An arginine stands on a helix of our target, a methyltransferase from Flavobacteriaceae, placing a positive charge beside a row of leucines. Nearby lie aromatic side chains and the edge of a beta strand.

Here is the target: MSTVCTPPFVYDLITKCFYDKANYPGYKTIIDYKAALLKNNNLIQVIDLGAGSQVMKQKERSISKMAKNAGSTNKRAKLLYRLSNYFKPENSLELGTSLGIATAALHLGNPQASITTIEGCPNISAFSKSNFEVFKLKKLRLLQVILMMKLNNLKPIVTI

And here is our starting minibinder, 63 residues long: DDDEIVGVEPFRVDYPDDEGTELVDTRATRRKSGTRTVALSLRDLDSDSDDVTPVVMTYKDSN

Co-folded model of the target and the binder:
């Protein structure tokens, strides 16, 4: 399975987190969070800032279709839960809140941590903030901002 | 201040129950006094999408 050259950090992460088969109680909340989104047929105006065009574009999208087509799968959300539980961070930063599935997973995996999540679309941001309150998720800080990231430096532009 | 970057080449995780494959790229830095920041990029190789999930976590290196 693993090679002789696998670094200890990577080996522990794979074996103790990725391969962790425990059935955490928080998984049910993640599944319920996504299931509620999949049943929500309300429409929102998604504002796309358009790279290089300087023209804001708006498209009307149903929440259920966004959750189905672009939302984190249950598999991915459970992995994010395990990553948060494994690292037990004091602070987490998520770039791209969307409908909040991944945000919820990161929170539920380590509820004591502070999570900052960034969303550029004001209408998505407002919806996700409201949805976090419905599911009683605490210690979440949602910022509606346009990010200018320097990816090669891995430094966040927004200070936590 | 000893900012050490502990990075690895991207690595592949094949789940043993046919649940798919993740491509994982990690970077971890040591900040002062054993605090670390890890940046993870996850890509599901079984998906037709090139979607990447970036997450940055700051934790204490107490182990």

Every structure and outcome we will discuss is computed, with nothing measured at the bench.

That arginine, Arg76, forms a salt bridge with binder Glu22. The binder's first strand covers target Val10, Ile14, Phe18 and Tyr19, while its fourth pairs with the target's strand. Each step mutates the working design, the best binder so far, and only improvements carry forward.

We begin with phenylalanine in place of Tyr15, methionine in place of Leu42 and histidine in place of Pro54. Predicted binding is essentially unchanged. Position 15 lets go of target Phe18 and Tyr19, Met42 trades Phe18 for target Leu79 and Leu80, and His54 makes a backbone hydrogen bond with target Leu95. Gains and losses may cancel, and we keep the starting design.

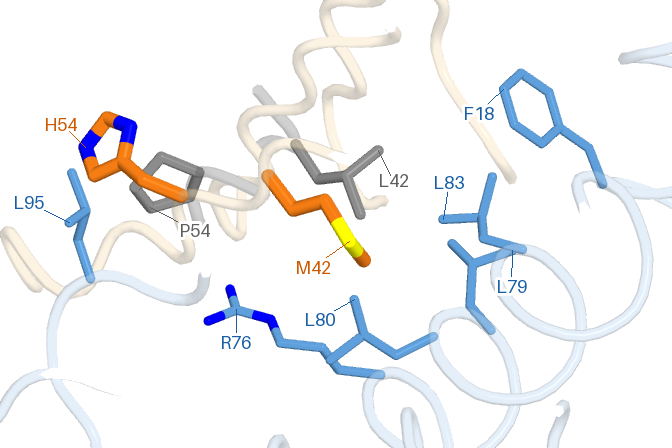
Methionine and histidine replace binder Leu42 and Pro54 near target Leu79, Leu80 and Leu95, with old side chains gray, new ones orange and target residues blue. These views use one predicted model apiece and draw its polar contacts as dashes; the description keeps to bonds found in a majority of the models.

Next comes alanine in place of Glu19, and the design ranks about the same. This loop residue hydrogen-bonds to target Lys75 through its backbone, which alanine does too, so the acidic side chain seems dispensable.

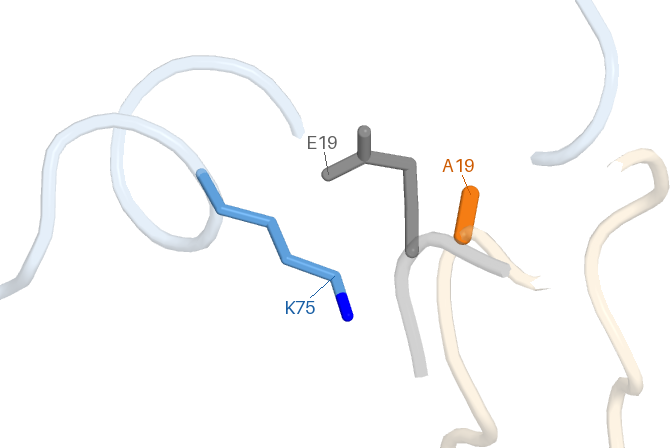
Alanine in place of binder Glu19, beside target Lys75.

With alanine in place of Val55, predicted affinity decreases. Valine reaches from the fourth strand to target Leu106, whereas alanine only grazes target Leu93. A lone methyl group probably leaves hydrophobic space unfilled.

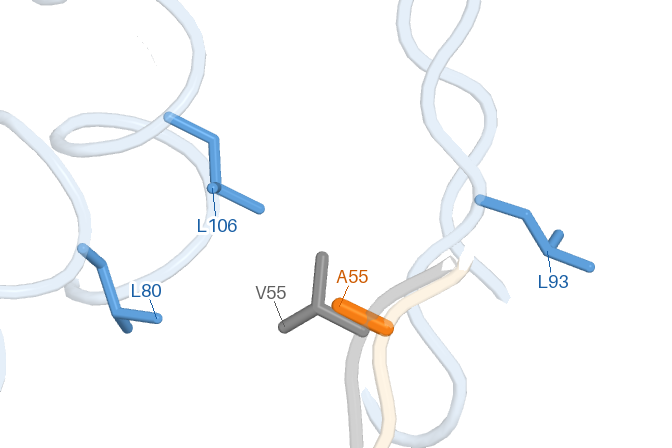
Alanine in place of binder Val55, with target Leu80, Leu93 and Leu106.

Tryptophan in place of Thr21 is predicted to weaken binding. Threonine hardly reached target Lys75, and the new ring lies against target Phe18 and Leu79. But the binder shifts, and its Asp14 and Pro16 lose their hold on target Tyr19. Accommodating the ring may cost more than it returns.

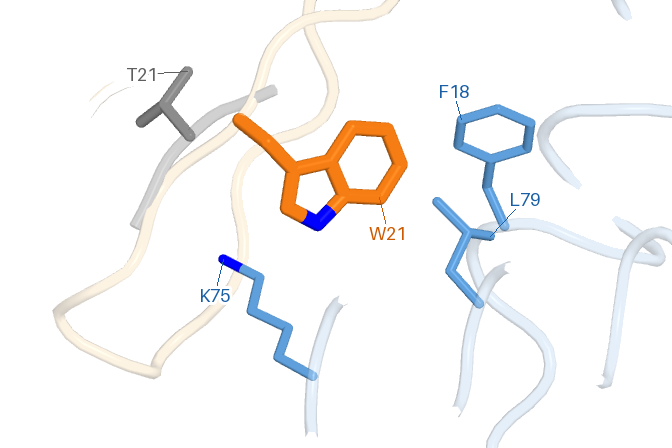
Tryptophan in place of binder Thr21 near target Phe18, Lys75 and Leu79, with the old binder overlaid on the new pose.

Now take isoleucine in place of Val24. The design ranks worse. Both side chains touch target Phe18, and the binder even gains contacts elsewhere, so the contacts do not explain this result.

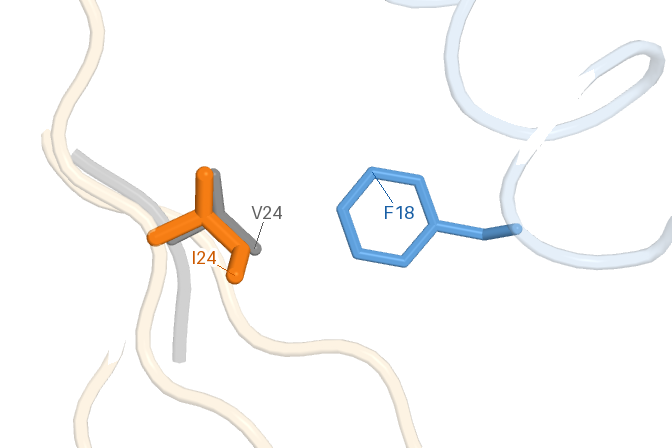
Isoleucine in place of binder Val24, beside target Phe18.

The next step combines alanine in place of both Val13 and Tyr15 with valine in place of Thr58. Predicted binding is reduced. Position 58 keeps its backbone bonds to target Glu90 and Asn91, but neither alanine reaches target Ile14 or Tyr19. Thinner packing along the first strand is the likelier cause, though no mutation is tested alone.

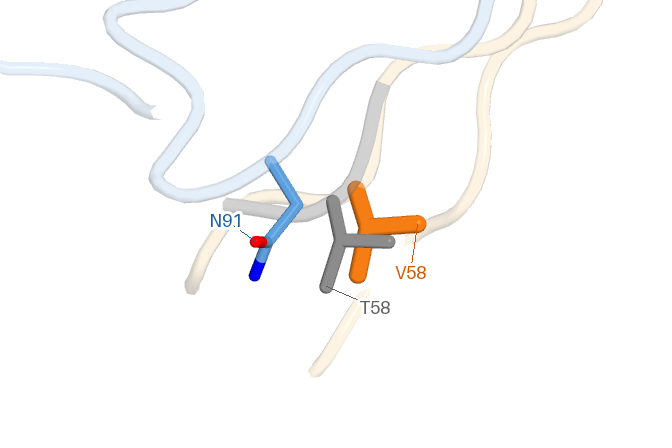
Valine in place of binder Thr58, beside target Asn91.

With glutamate in place of Arg27, predicted binding is improved. Neither residue makes a lasting contact with the target, so the charge reversal presumably acts indirectly. Along the first strand, binder Phe11 exchanges target Ile14 for Phe9 and Leu13, and binder Tyr15 gains a hydrogen bond to the backbone of target Phe18, while some contacts with target Tyr19 disappear. Glu27 enters the working design.

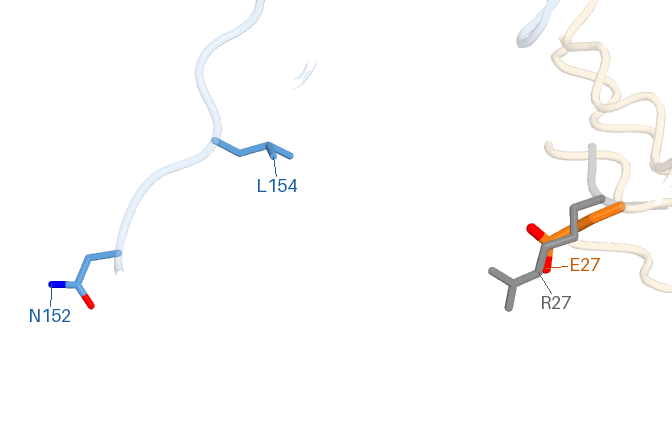
Glutamate in place of binder Arg27, with target Asn152 and Leu154.

On that background we try arginine in place of both Tyr15 and Lys60, with tryptophan in place of Val55. The modelled interface deteriorates sharply. Tyrosine had been nestled among target Phe18, Tyr19, Lys75 and Leu79, hydrogen-bonding to target Arg82; its replacement brings a like charge close to that arginine. Trp55 spreads onto target Leu83, Ser84 and Ser92, and Arg60 forms a salt bridge with target Glu90. Repulsion and lost packing plausibly outweigh these additions, though tryptophan's bulk could also hurt.

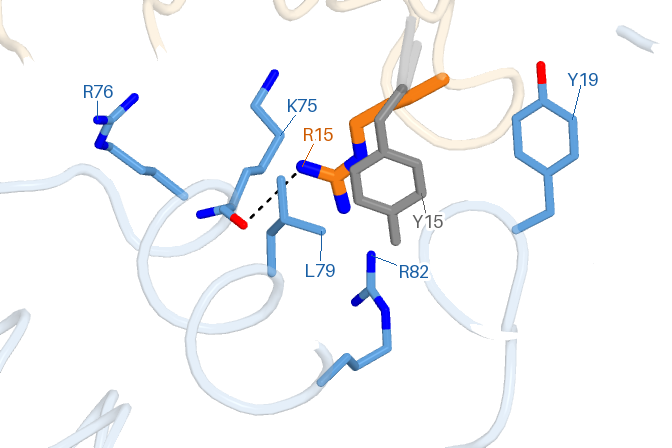
Arginine in place of binder Tyr15 near target Tyr19, Lys75 and Arg82, with the old binder overlaid on the new pose.

Consider tyrosine in place of both Phe11 and Leu42, plus glycine in place of Lys60. Predicted affinity decreases greatly. Position 11 leaves target Phe9 and Leu13 for Ile14, position 42 loses target Leu79, and binder Thr53 loses its hydrogen bond to target Arg76. These greasy patches may suit hydroxyl groups poorly. Lys60 had little contact to lose, although glycine could loosen its strand.

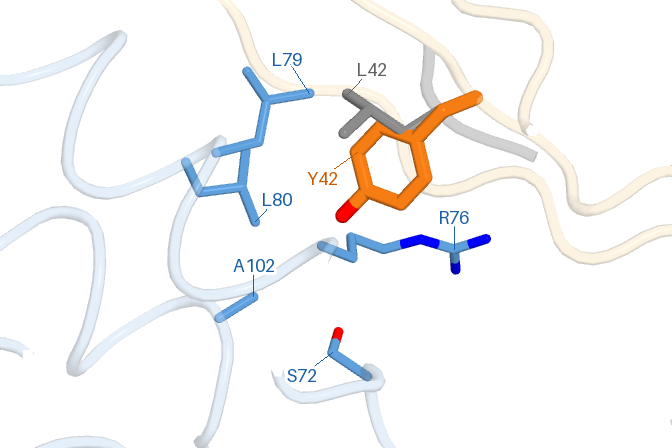
Tyrosine in place of binder Leu42, near target Arg76, Leu79 and Leu80.

Then we have lysine in place of Val24, phenylalanine in place of Met57 and methionine in place of Tyr59. This ranks far worse, and the binder can no longer be placed reliably. The original residues covered hydrophobic surface, including target Phe18, Leu83 and Phe87. Added charge or altered shape might disrupt that cover, but we cannot separate the mutations.

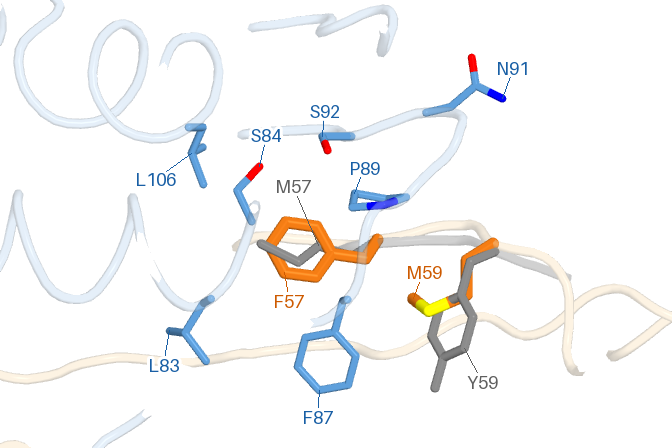
Phenylalanine and methionine replace binder Met57 and Tyr59, near target Leu83, Phe87 and Pro89.

Together, threonine in place of Pro16, phenylalanine in place of Leu40 and histidine in place of Pro54 are predicted to strengthen binding. Thr16 makes a backbone hydrogen bond to target Tyr19, which proline only brushed. Phe40 keeps leucine's contact with target Leu83 and extends to the ring of target Phe87. His54 retains the backbone bond to target Leu95 already present in the working design. The new bond and aromatic packing may both help, and all three mutations carry forward.

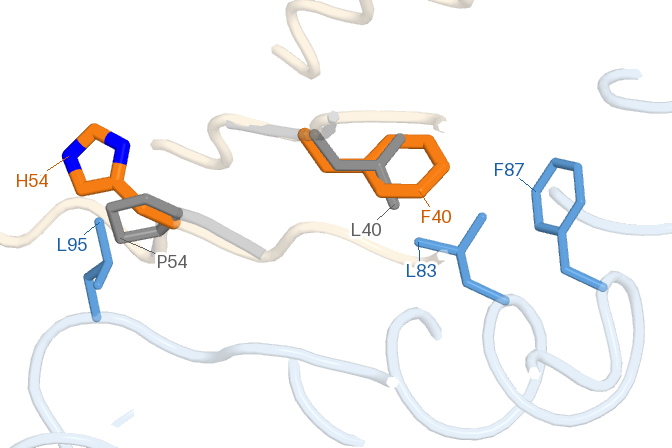
Histidine and phenylalanine replace binder Pro54 and Leu40, with target Leu83, Phe87 and Leu95.

Alanine in place of Asp51 leaves predicted binding about level. The loop gives up its salt bridge with target Arg76 and its contact with target Ala70, but its backbone still bonds to the arginine. Perhaps the charge pair only just repays the cost of shedding water. Asp51 stays.

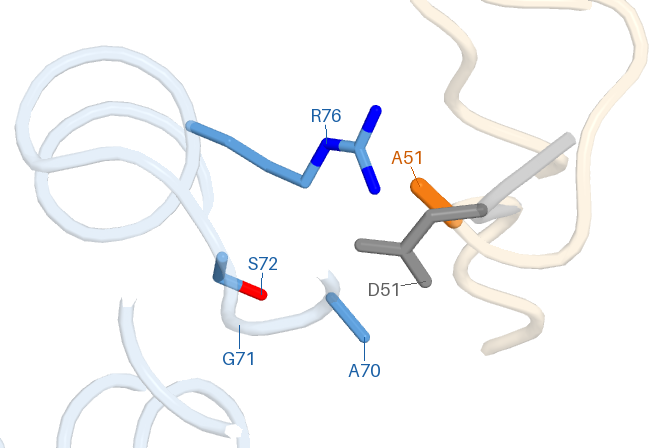
Alanine in place of binder Asp51, near target Ala70 and Arg76.

We move to threonine in place of Pro10, aspartate in place of Tyr15 and leucine in place of Ala28. Predicted binding is greatly reduced. Position 10 still has no stable contact, and position 28 still meets target Phe9. Asp15, however, retains only target Lys75 among tyrosine's partners, and the binder shifts. Losing the ring is the likeliest explanation.

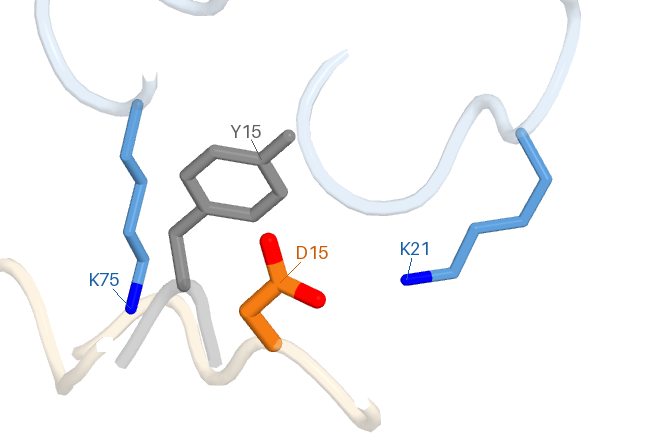
Aspartate in place of binder Tyr15 near target Lys21 and Lys75, with the old binder overlaid on the new pose.

What about leucine in place of Ala28, serine in place of Val56 and aspartate in place of Tyr59? Predicted affinity hardly moves, so the working design stands. Leu28 touches target Phe9 as alanine did, Ser56 preserves the backbone bond to target Leu93, and Asp59 only skims target Phe87, where tyrosine had rested. These positions appear tolerant, at least in combination.

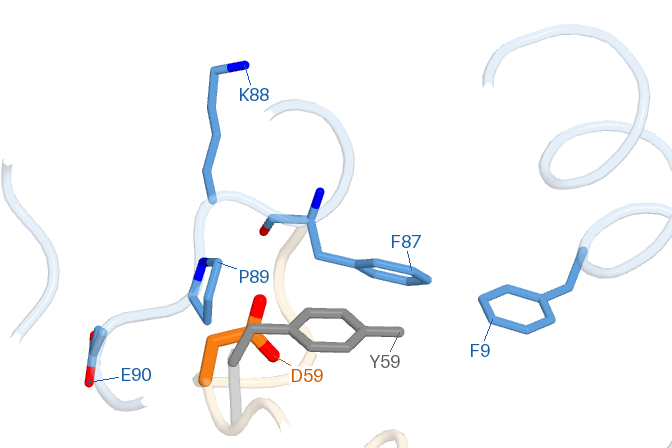
Aspartate in place of binder Tyr59, near target Phe87, Lys88, Pro89 and Glu90.

Another step joins aspartate in place of Tyr15, isoleucine in place of Thr26 and leucine in place of Ala28. The modelled interface deteriorates badly. Ile26 picks up target Phe18, but Asp15 scarcely reaches target Lys75, and binder Phe11 loses target Phe9 and Leu13. Since Leu28 was just tolerated, suspicion again falls on removing the tyrosine.

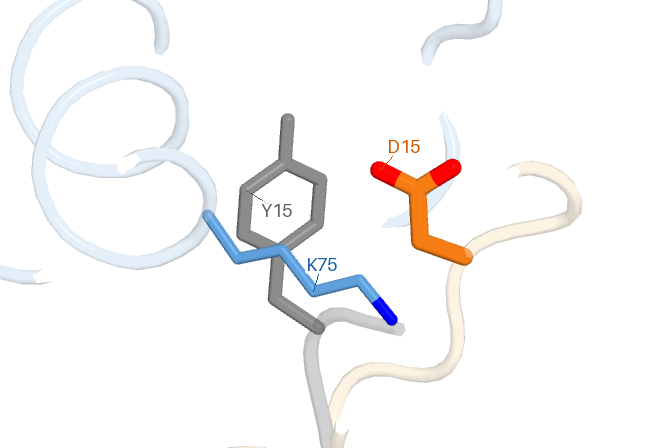
Aspartate in place of binder Tyr15 beside target Lys75, with the old binder overlaid on the new pose.

With tryptophan in place of Tyr15, leucine in place of Val56 and isoleucine in place of Met57, the design ranks far worse. No dependable arrangement of the complex emerges, so the new contacts are unknown. Tryptophan may not reproduce tyrosine's hydrogen bonds, and branched isoleucine may fit poorly where flexible methionine lay against target Leu83, Ser84, Phe87 and Pro89.

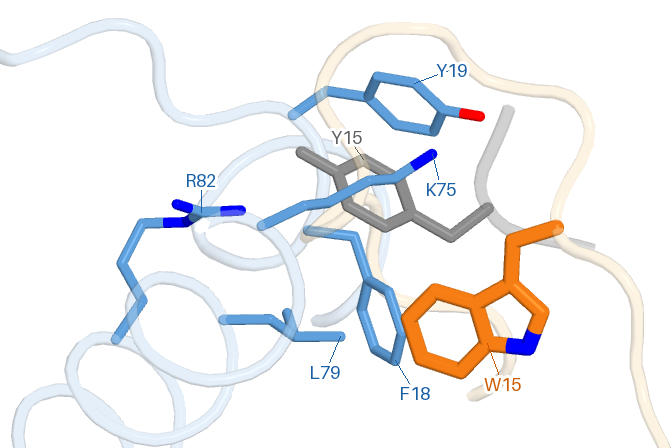
Tryptophan in place of binder Tyr15 near target Phe18, Tyr19 and Arg82, with the variant overlaid on the earlier pose.

Tryptophan in place of Phe40 is predicted to weaken binding. The larger ring keeps target Leu83 and Phe87 and adds target Leu13 and Phe18. The contacts alone do not account for the decline, though crowding is possible.

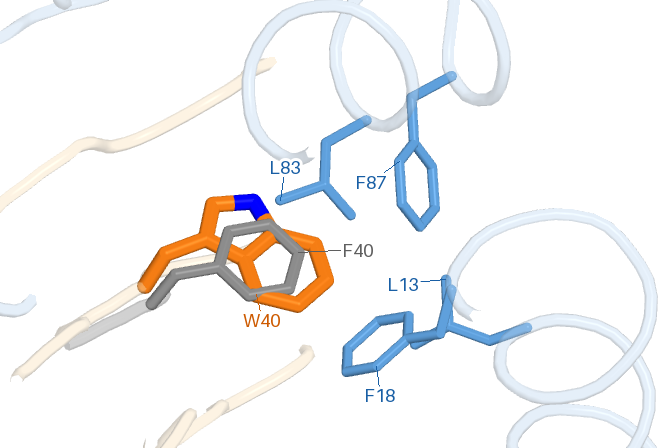
Tryptophan in place of binder Phe40, among target Leu13, Phe18, Leu83 and Phe87.

The best design overall therefore carries Thr16, Glu27, Phe40 and His54. It ranks far better than the start, and its interface is predicted with confidence.

Here is its sequence: DDDEIVGVEPFRVDYTDDEGTELVDTEATRRKSGTRTVAFSLRDLDSDSDDVTHVVMTYKDSN

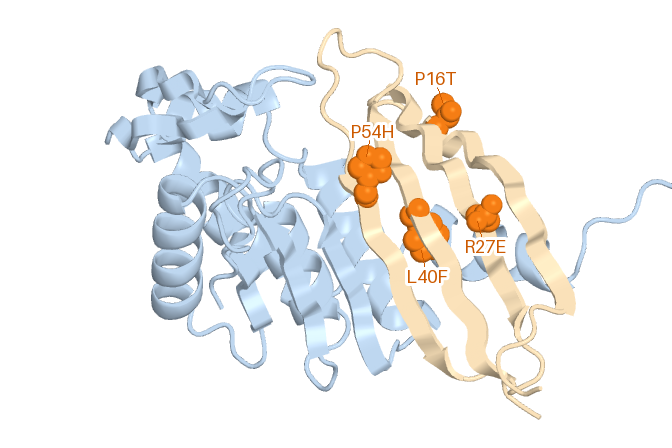
The final complex, with the target pale blue, the binder pale orange and side chains that differ from the start as orange spheres.

So what does this target want from a binder? The predictions favor tyrosine at 15, its ring against target Phe18, Tyr19, Lys75 and Leu79, with hydrogen bonds that include one to target Arg82. Around it they favor fitted hydrophobic side chains: phenylalanine at 11 and 40, valine at 13, 24 and 55, leucine or possibly methionine at 42, and methionine at 57, although several of these preferences rest on combined mutations. Binder positions 54, 56 and 58 pair with the target strand through their backbones, so their side chains seem freer to vary. Binder Glu22, Asp51 and Thr53 meet target Arg76, though the aspartate's charge appears optional, and glutamate is favored over arginine at 27.

The predictions argue against a charged or tiny residue at binder position 15, against shrinking Val55 or enlarging Val24, and against tryptophan at 21 or 40, even where it touches more of the target.